The target was a DUF2442 domain-containing protein from Parabacteroides goldsteinii.

Target sequence: MILLVTSAEYLGKYSLLCTFNNGEKRKVDLTPLLEYPAYKELADEKEFIRYGVDGTVFWANGADIAPEYLLEHGVEC

Starting antibody Fv, numbered sequentially along each chain: VH: QVQLQQSGPGLVKPSQTLSLTCTVAGGSISEDGYGWSWIRQPAGKGLEWIGRIYDDGYTSYNPSLKSRVTISVDTSKNQFSLRLSSVTAEDTAVYYCARSPRRYSPKARGFYVWGKGTTVTVSS VL: AIRMTQSPSSLSASVGDRVTITCQASQDVVDFLNWYQQKPGKAPKLLIYVADELQTGVPSRFSGSGFGTDFTFTISSLQPEDIATYYCQQGRQRPLTFGQGTKLEIK

Backbone model:
């Protein structure tokens, strides 16, 4: 089964509550990614909240993130 | 430059399966990241998204139709298809195929390429 | 599913008028909001994406604005060829949903 994100809720402080197609949920702090060039524009919280879900989390500036990253680096909840 | 050519019957009897096909011209259905959608519109009414299939076979369906809908791709014919089972008069509508926005694309685009539509009537 | 509500359902205006249509989402869609024009017997045509970006080839008299749940579509100077039904659509999450439409007529 290809891992997919089915929903994502913003919890503030650059954290998302992600639900996956395997039934798992994870609370993911994305702050560590904001240092990287692809994500640094998202350090502006106005840009961070401009996200949607279409198989994974994507942002208006074209950034996205692998579902595997979100599952691996998130905490179970 | 991509165009969508629709085909399929316009009259279907109740309880049968509606089957429509959309052929991609001027591009490849296998192009990475694009999705292929079906959208319908009852006469004089609004638009309802039916579902989408991506080039990798991942499908997503409107929950209102989920148990009755199958969308599939035939890459050898550069086509994607809709099957809607157990139809009733409520399924009478114009059916459109459309290219969905490229997944992971900048500035998430809307449906910018549409087929011309197929009028489907469900009648005894 | 996110419900999209347009206002008004229909309107009449004269050539040269400024026309405004609104769209309200039942949940936050940030700016993932698109606008379409549909003429009778034709497929919808994308005019505006991500709330305020014009699709290639769309005349500059069309514009959009908004963020979150409240969005506005504007025709700055109505032309005869703008007779159509206009739809908003959210692209933030599935199922993708459309507004009920606004029918625009020329007086």
């Amino acid at each position: 089964m290809i891992l997919l994100v089915t929903s994502a809720e913003y919890l503030g402080k650059y954290s998302l509550l992600c639900t996956f197609n395997n039934g798992e949920k994870r609370k993911v702090d994305l702050t560590p990614l904001l240092e990287y060039p692809a994500y640094k524009e998202l350090a502006d919280e106005k840009e961070f909240i401009r996200y949607g879900v279409d198989g994974t989390v994507f942002w208006a500036n074209g950034a996205d993130i692998a579902p595997e990253y979100l599952l691996e680096h998130g905490v179970e909840c | 430059q991509v165009q969508l050519q629709q085909s399929g019957p316009g009259l279907v009897k109740p309880s049968q399966t509606l089957s429509l096909t959309c052929t991609v011209a001027g591009g490849s259905i296998s192009e990475d990241g694009y999705g292929w959608s079906w959208i319908r519109q009852p006469a004089g009414k609004g638009l309802e998204w039916i579902g989408r299939i991506y080039d990798d076979g991942y499908t997503s369906y409107n929950p209102s139709l989920k148990s009755r809908v199958t969308i599939s791709v035939d890459t050898s014919k550069n086509q994607f298809s809709l099957r809607l089972s157990s139809v009733t008069a409520e399924d009478t509508a114009v059916y459109y195929c459309a290219r969905s926005p490229r997944r992971y694309s900048p500035k998430a685009r809307g449906f910018y390429v549409w087929g011309k539509g197929t009028t489907v009537t469900v009648s005894s | 599913a996110i419900r999209m509500t347009q206002s008004p359902s229909s309107l009449s205006a004269s050539v040269g008028d400024r026309v405004t249509i609104t769209c309200q989402a039942s949940q936050d869609v940030v700016d993932f909001l698109n606008w379409y024009q549909q003429k009778p017997g034709k497929a919808p045509k994308l005019l505006i994406y991500v709330a305020d970006e014009l699709q290639t080839g769309v005349p500059s008299r069309f514009s959009g604005s908004g963020f979150g749940t409240d969005f506005t579509f504007t025709i700055s100077s109505l032309q005869p060829e703008d007779i159509a039904t206009y739809y908003c659509q959210q692209g933030r999450q599935r199922p993708l949903t459309f507004g009920q439409g606004t029918k625009l007529e020329i007086k």

All structures and effects described here were predicted by computation and assessed at the interface, not measured.

## Heavy Y54H/light R92M

Heavy Tyr54 hydrogen-bonded to target Asp54, while light Arg92 lay against target Tyr51 and hydrogen-bonded to the backbones of Tyr51 and Val53. The Y54H/R92M variant's predicted affinity decreased sharply, and the starting design remained the baseline. No reliable pose emerged. Methionine lacks arginine's side-chain hydrogen-bond donors, but either change could have been responsible.

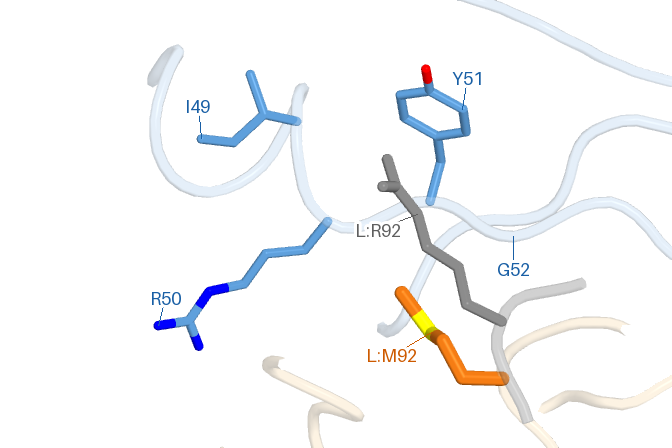
Light R92M near target Ile49, Arg50, Tyr51 and Gly52, with the old side chain gray, the new orange and target residues blue. Only one of the repeated predictions is pictured each time, with dashes for its possible hydrogen bonds; the text counts only contacts that most of the models share.

## Heavy K107G

Lys107, in CDR-H3, shared a backbone hydrogen bond with target Ala60. Introducing K107G improved predicted binding, and this design became the baseline. Gly107 made no persistent contact, so the contacts did not explain the gain; a small, flexible residue may have let the loop settle more favorably.

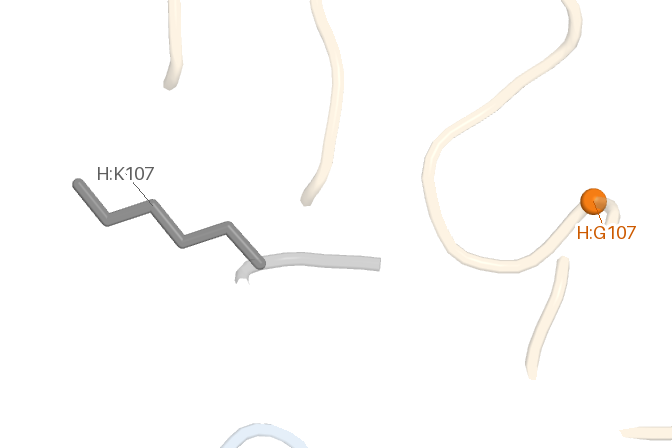
Heavy K107G, with the old binder overlaid on the new pose and no target residue near enough to draw.

## Light F32M

Phe32, in CDR-L1, rested against target Arg50, Tyr51, Gly52, Phe58 and Ala60. The outcome of F32M was a large loss of predicted binding, and it was discarded. The complex could not be modelled with confidence. Flexible methionine, although hydrophobic, probably could not replace a flat ring spanning this patch.

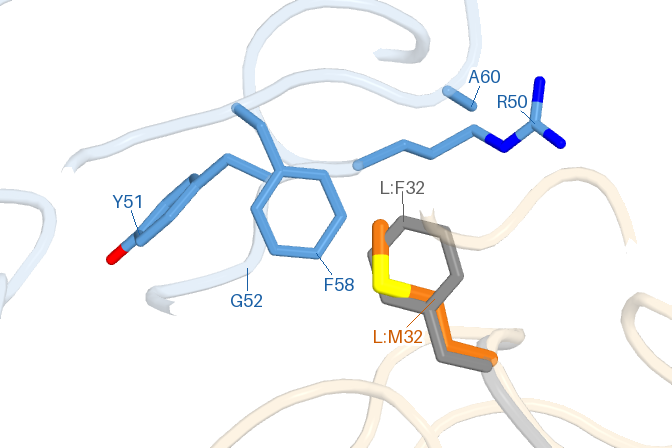
Light F32M among target Arg50, Tyr51, Gly52, Phe58 and Ala60.

## Light R94T

Arg94, in CDR-L3, formed a salt bridge with target Asp54. R94T gave a better predicted binder and joined the baseline. Thr94 packed against Asp54 and made a backbone hydrogen bond with target Val53, though light Arg92 lost a hydrogen bond to target Tyr51. Threonine favors extended backbones, and pairing with the target's strand apparently outweighed the salt bridge.

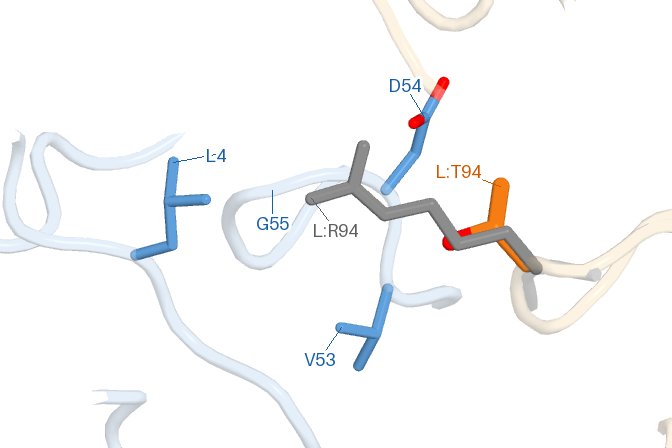
Light R94T near target Leu4, Val53, Asp54 and Gly55.

## Heavy R109K

Arg109, in CDR-H3, had no lasting contact with the target. R109K left predicted affinity about level, and the baseline stood. Lys109 was similarly unengaged, as might be expected of a charge-preserving exchange outside the main contacts.

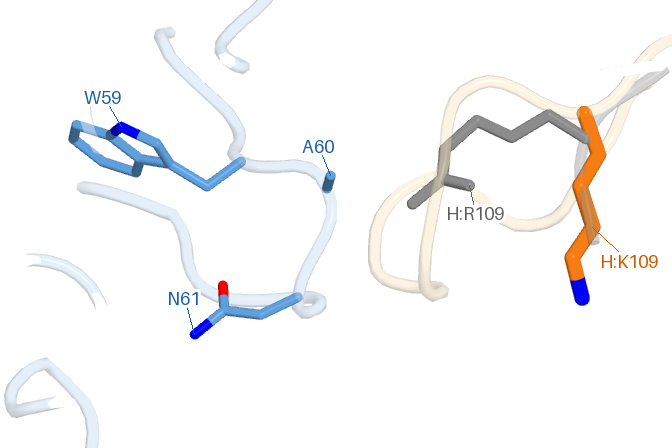
Heavy R109K with target Trp59, Ala60 and Asn61.

## Light L96W

Leu96, in CDR-L3, did not consistently reach the target. Predicted binding was enhanced by L96W, which was carried forward. Trp96 packed against target Asp54 and Phe58, suggesting that the larger indole filled space leucine had left open. Light Arg92 regained its bond to target Tyr51 and light Gln93 met target Ser7, while heavy Tyr54 lost its hydrogen bond to target Asp54.

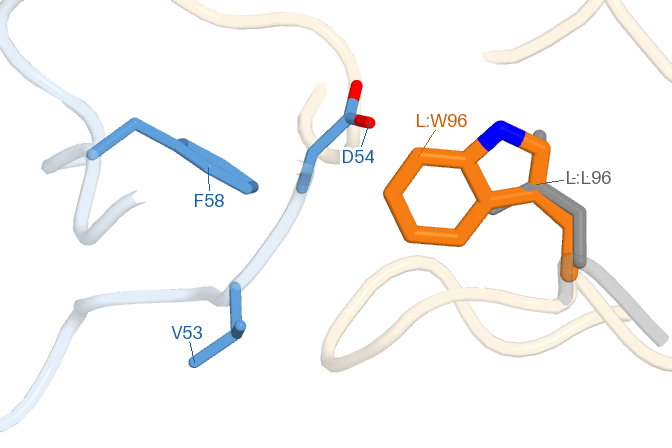
Light L96W beside target Val53, Asp54 and Phe58.

## Light V50I

Val50, in CDR-L2, only grazed target Arg50. The V50I variant's predicted affinity was essentially maintained, and the baseline was kept. Ile50 touched Arg50 just as lightly, so the extra carbon seemed to add no useful packing.

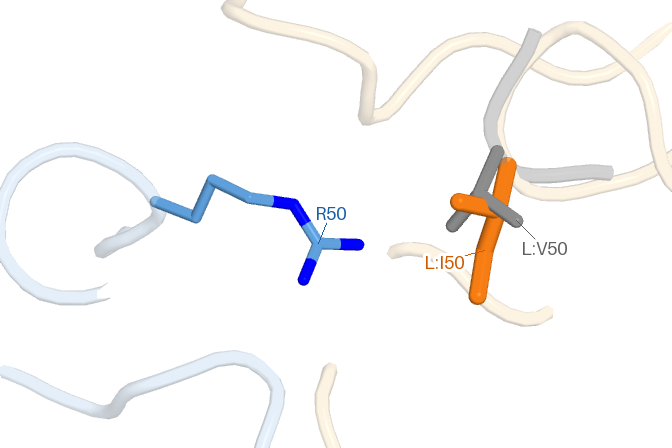
Light V50I beside target Arg50.

## Heavy G107Y/light D31L

Heavy Gly107 brushed target Phe58, and light Asp31, in CDR-L1, packed and formed a salt bridge with target Arg50. Introducing G107Y/D31L brought a steep decline in predicted binding, and the pair was dropped. No dependable pose was obtained. Leucine removed a complementary charge and tyrosine may have crowded CDR-H3, but their effects could not be separated.

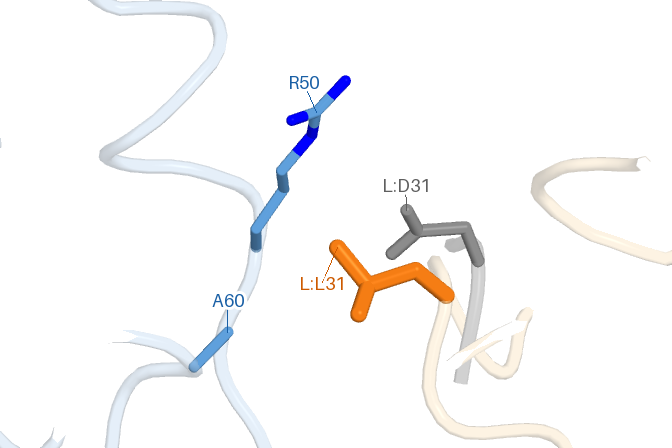
Light D31L near target Arg50 and Ala60.

## Heavy G33D/S105R

Gly33, in CDR-H1, had no stable target contact, whereas Ser105, in CDR-H3, hydrogen-bonded to the backbone of target Trp59. The outcome of G33D/S105R was a gain in predicted binding, and both entered the baseline. Asp33 remained unengaged and Arg105 merely skimmed target Ala60 and Gly62, but heavy Arg103 now packed against target Asp54 and Phe58. The benefit may therefore have been indirect, through repositioning of CDR-H3, and neither change could be credited alone.

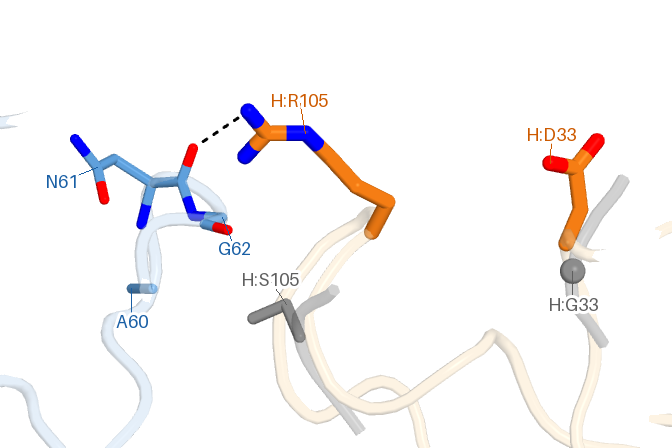
Heavy G33D/S105R with target Ala60, Asn61 and Gly62, the old binder overlaid on the new pose.

## Light R92L

Arg92, in CDR-L3, packed against target Tyr51, hydrogen-bonded to its side chain and backbone, and paired with the backbone of target Val53. R92L gave a far worse predicted binder and was not retained. Its placement on the target was uncertain. As with methionine earlier, a nonpolar side chain could not supply arginine's hydrogen bonds, and this time the loss was traceable to position 92 alone.

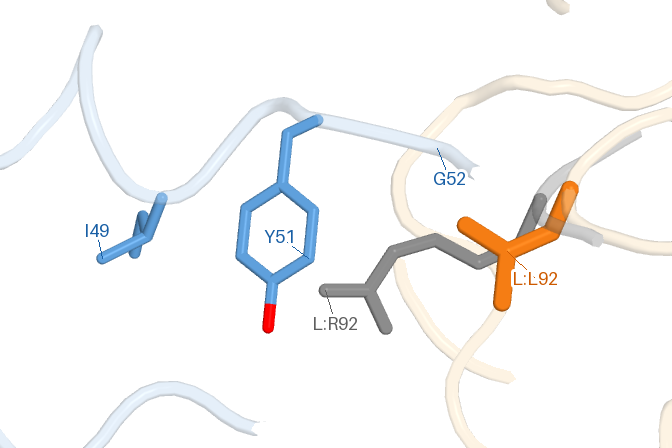
Light R92L near target Ile49, Tyr51 and Gly52.

## Heavy Y104K

Tyr104, in CDR-H3, lay against target Phe58, Gly62 and Asp64 and hydrogen-bonded to Asp64. Y104K left predicted affinity near parity, so the baseline was unchanged. Lys104 kept only a glancing contact with Gly62. New packing of light Phe32 on target Gly52, and a bond from light Arg92 to the backbone of target Ile49, may have compensated.

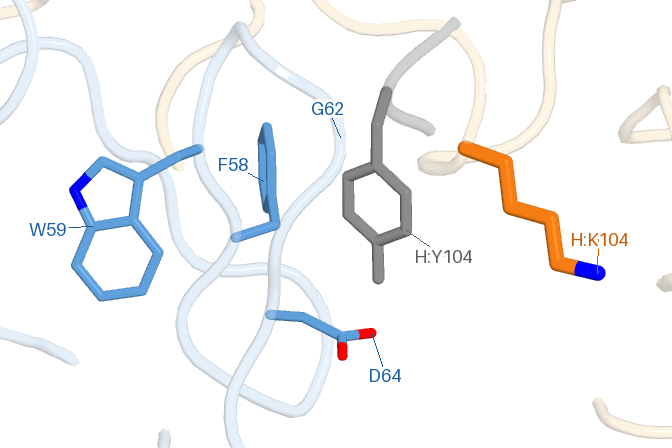
Heavy Y104K near target Phe58, Trp59, Gly62 and Asp64.

## Heavy Y54V/R103S

Tyr54, in CDR-H2, by now scarcely touched target Asp54; Arg103, in CDR-H3, packed against target Asp54 and Phe58 and formed a salt bridge with Asp64. Predicted binding was diminished by Y54V/R103S, which was set aside. Val54 made no regular contact, and Ser103 hydrogen-bonded to target Asp54. Despite new contacts elsewhere, light Phe32 lost its packing on target Tyr51, Phe58 and Ala60. Losing that packing and the salt bridge plausibly caused the decline, though neither change was tested alone.

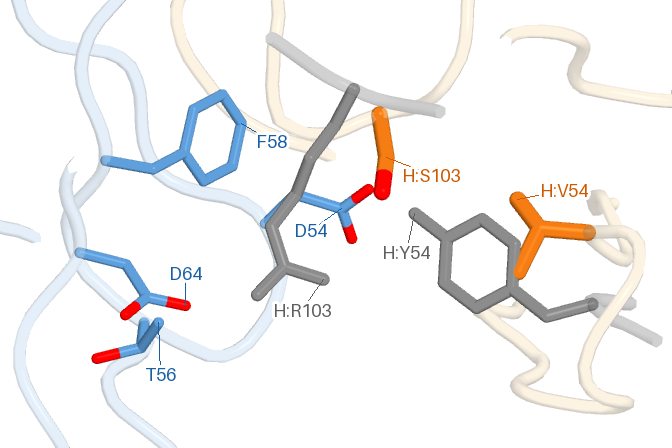
Heavy Y54V/R103S with target Asp54, Thr56, Phe58 and Asp64.

## Light D31W

Asp31 held its salt bridge with target Arg50. The D31W variant's predicted affinity fell greatly, and the baseline stood. No credible pose was found. Tryptophan, like leucine before it, was bulkier and uncharged, suggesting that this position needed a compact acidic partner for Arg50.

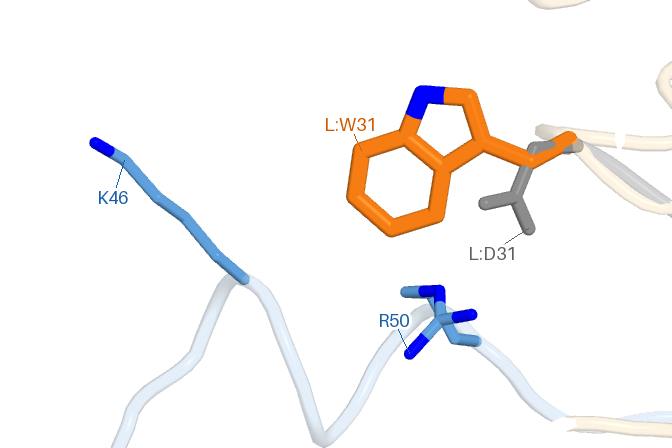
Light D31W near target Lys46 and Arg50, the variant overlaid on the earlier design's pose.

## Heavy Y104S

Tyr104 still contacted target Phe58, Gly62 and Asp64. Introducing Y104S produced no real shift in predicted binding, and it was not adopted. Ser104 only brushed Gly62 and Asp64, while light Asp31 and Phe32 gained packing on target Arg50 and Gly52, respectively. Since lysine was also tolerated, the ring appeared dispensable despite its contacts.

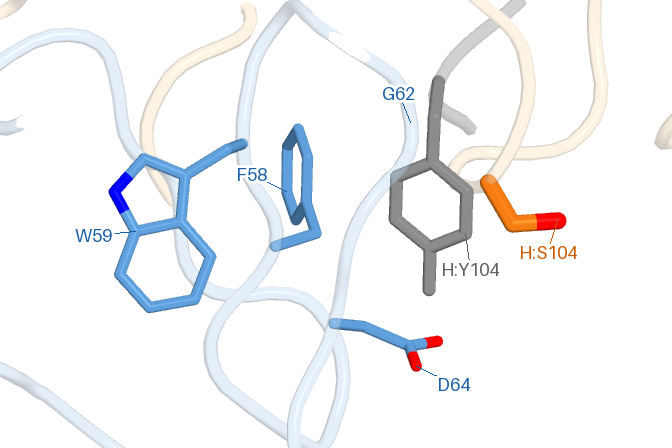
Heavy Y104S near target Phe58, Trp59, Gly62 and Asp64.

## Heavy Y54I/light F32Y

Heavy Tyr54 lightly touched target Asp54, and light Phe32 packed against target Arg50, Tyr51, Phe58 and Ala60. The outcome of Y54I/F32Y was a loss of predicted binding, and the baseline was retained. The pose shifted: Ile54 had no sustained contact, and Tyr32 engaged only target Arg50, by packing and a bond to its backbone. Some heavy-chain contacts formed, but heavy Arg103 and light Trp96 stopped packing on target Asp54. The added hydroxyl may have displaced the ring, although Y54I could also have contributed.

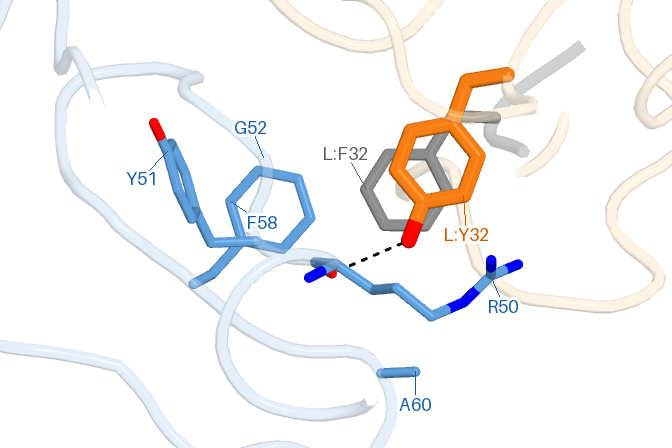
Light F32Y among target Arg50, Tyr51, Gly52, Phe58 and Ala60.

## What the predictions favored

The best design combined heavy G33D/S105R/K107G with light R94T/L96W. It had a confidently modelled interface and was predicted to bind far better than the start.

Final sequence: VH: QVQLQQSGPGLVKPSQTLSLTCTVAGGSISEDDYGWSWIRQPAGKGLEWIGRIYDDGYTSYNPSLKSRVTISVDTSKNQFSLRLSSVTAEDTAVYYCARSPRRYRPGARGFYVWGKGTTVTVSS VL: AIRMTQSPSSLSASVGDRVTITCQASQDVVDFLNWYQQKPGKAPKLLIYVADELQTGVPSRFSGSGFGTDFTFTISSLQPEDIATYYCQQGRQTPWTFGQGTKLEIK

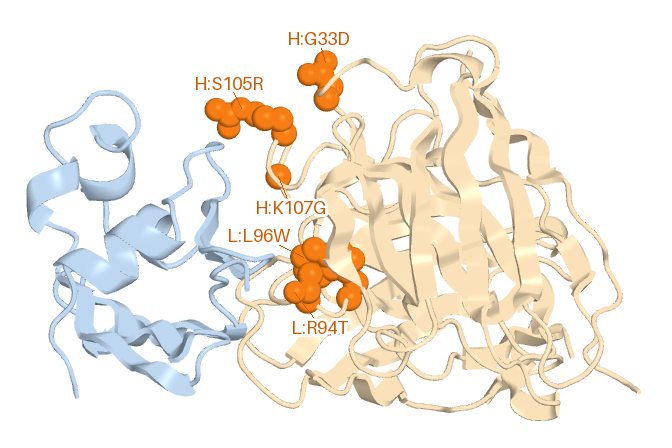
The final complex, with the target pale blue, the binder pale orange and side chains differing from the start as orange spheres.

The predictions favored a light-chain core along target Arg50 to Asp54 and neighboring Phe58: acidic Asp31 opposite Arg50, aromatic Phe32 across Tyr51, Phe58 and Ala60, and hydrogen-bonding Arg92 at Tyr51. Compact light Thr94 paired with the backbone of target Val53, and large light Trp96 covered target Asp54 and Phe58. Heavy Arg52 and Arg103 supplied positive charges for target Asp54 and Asp64, although neither was tested alone.

Glycine was preferred to lysine at heavy 107, heavy 104 tolerated very different side chains, and conservative changes at heavy 109 and light 50 mattered little. The predictions argued against bulky uncharged residues at light 31, loss of the ring at light 32 and nonpolar residues at light 92, and, less conclusively, against tyrosine at light 32 or shortening heavy Arg103.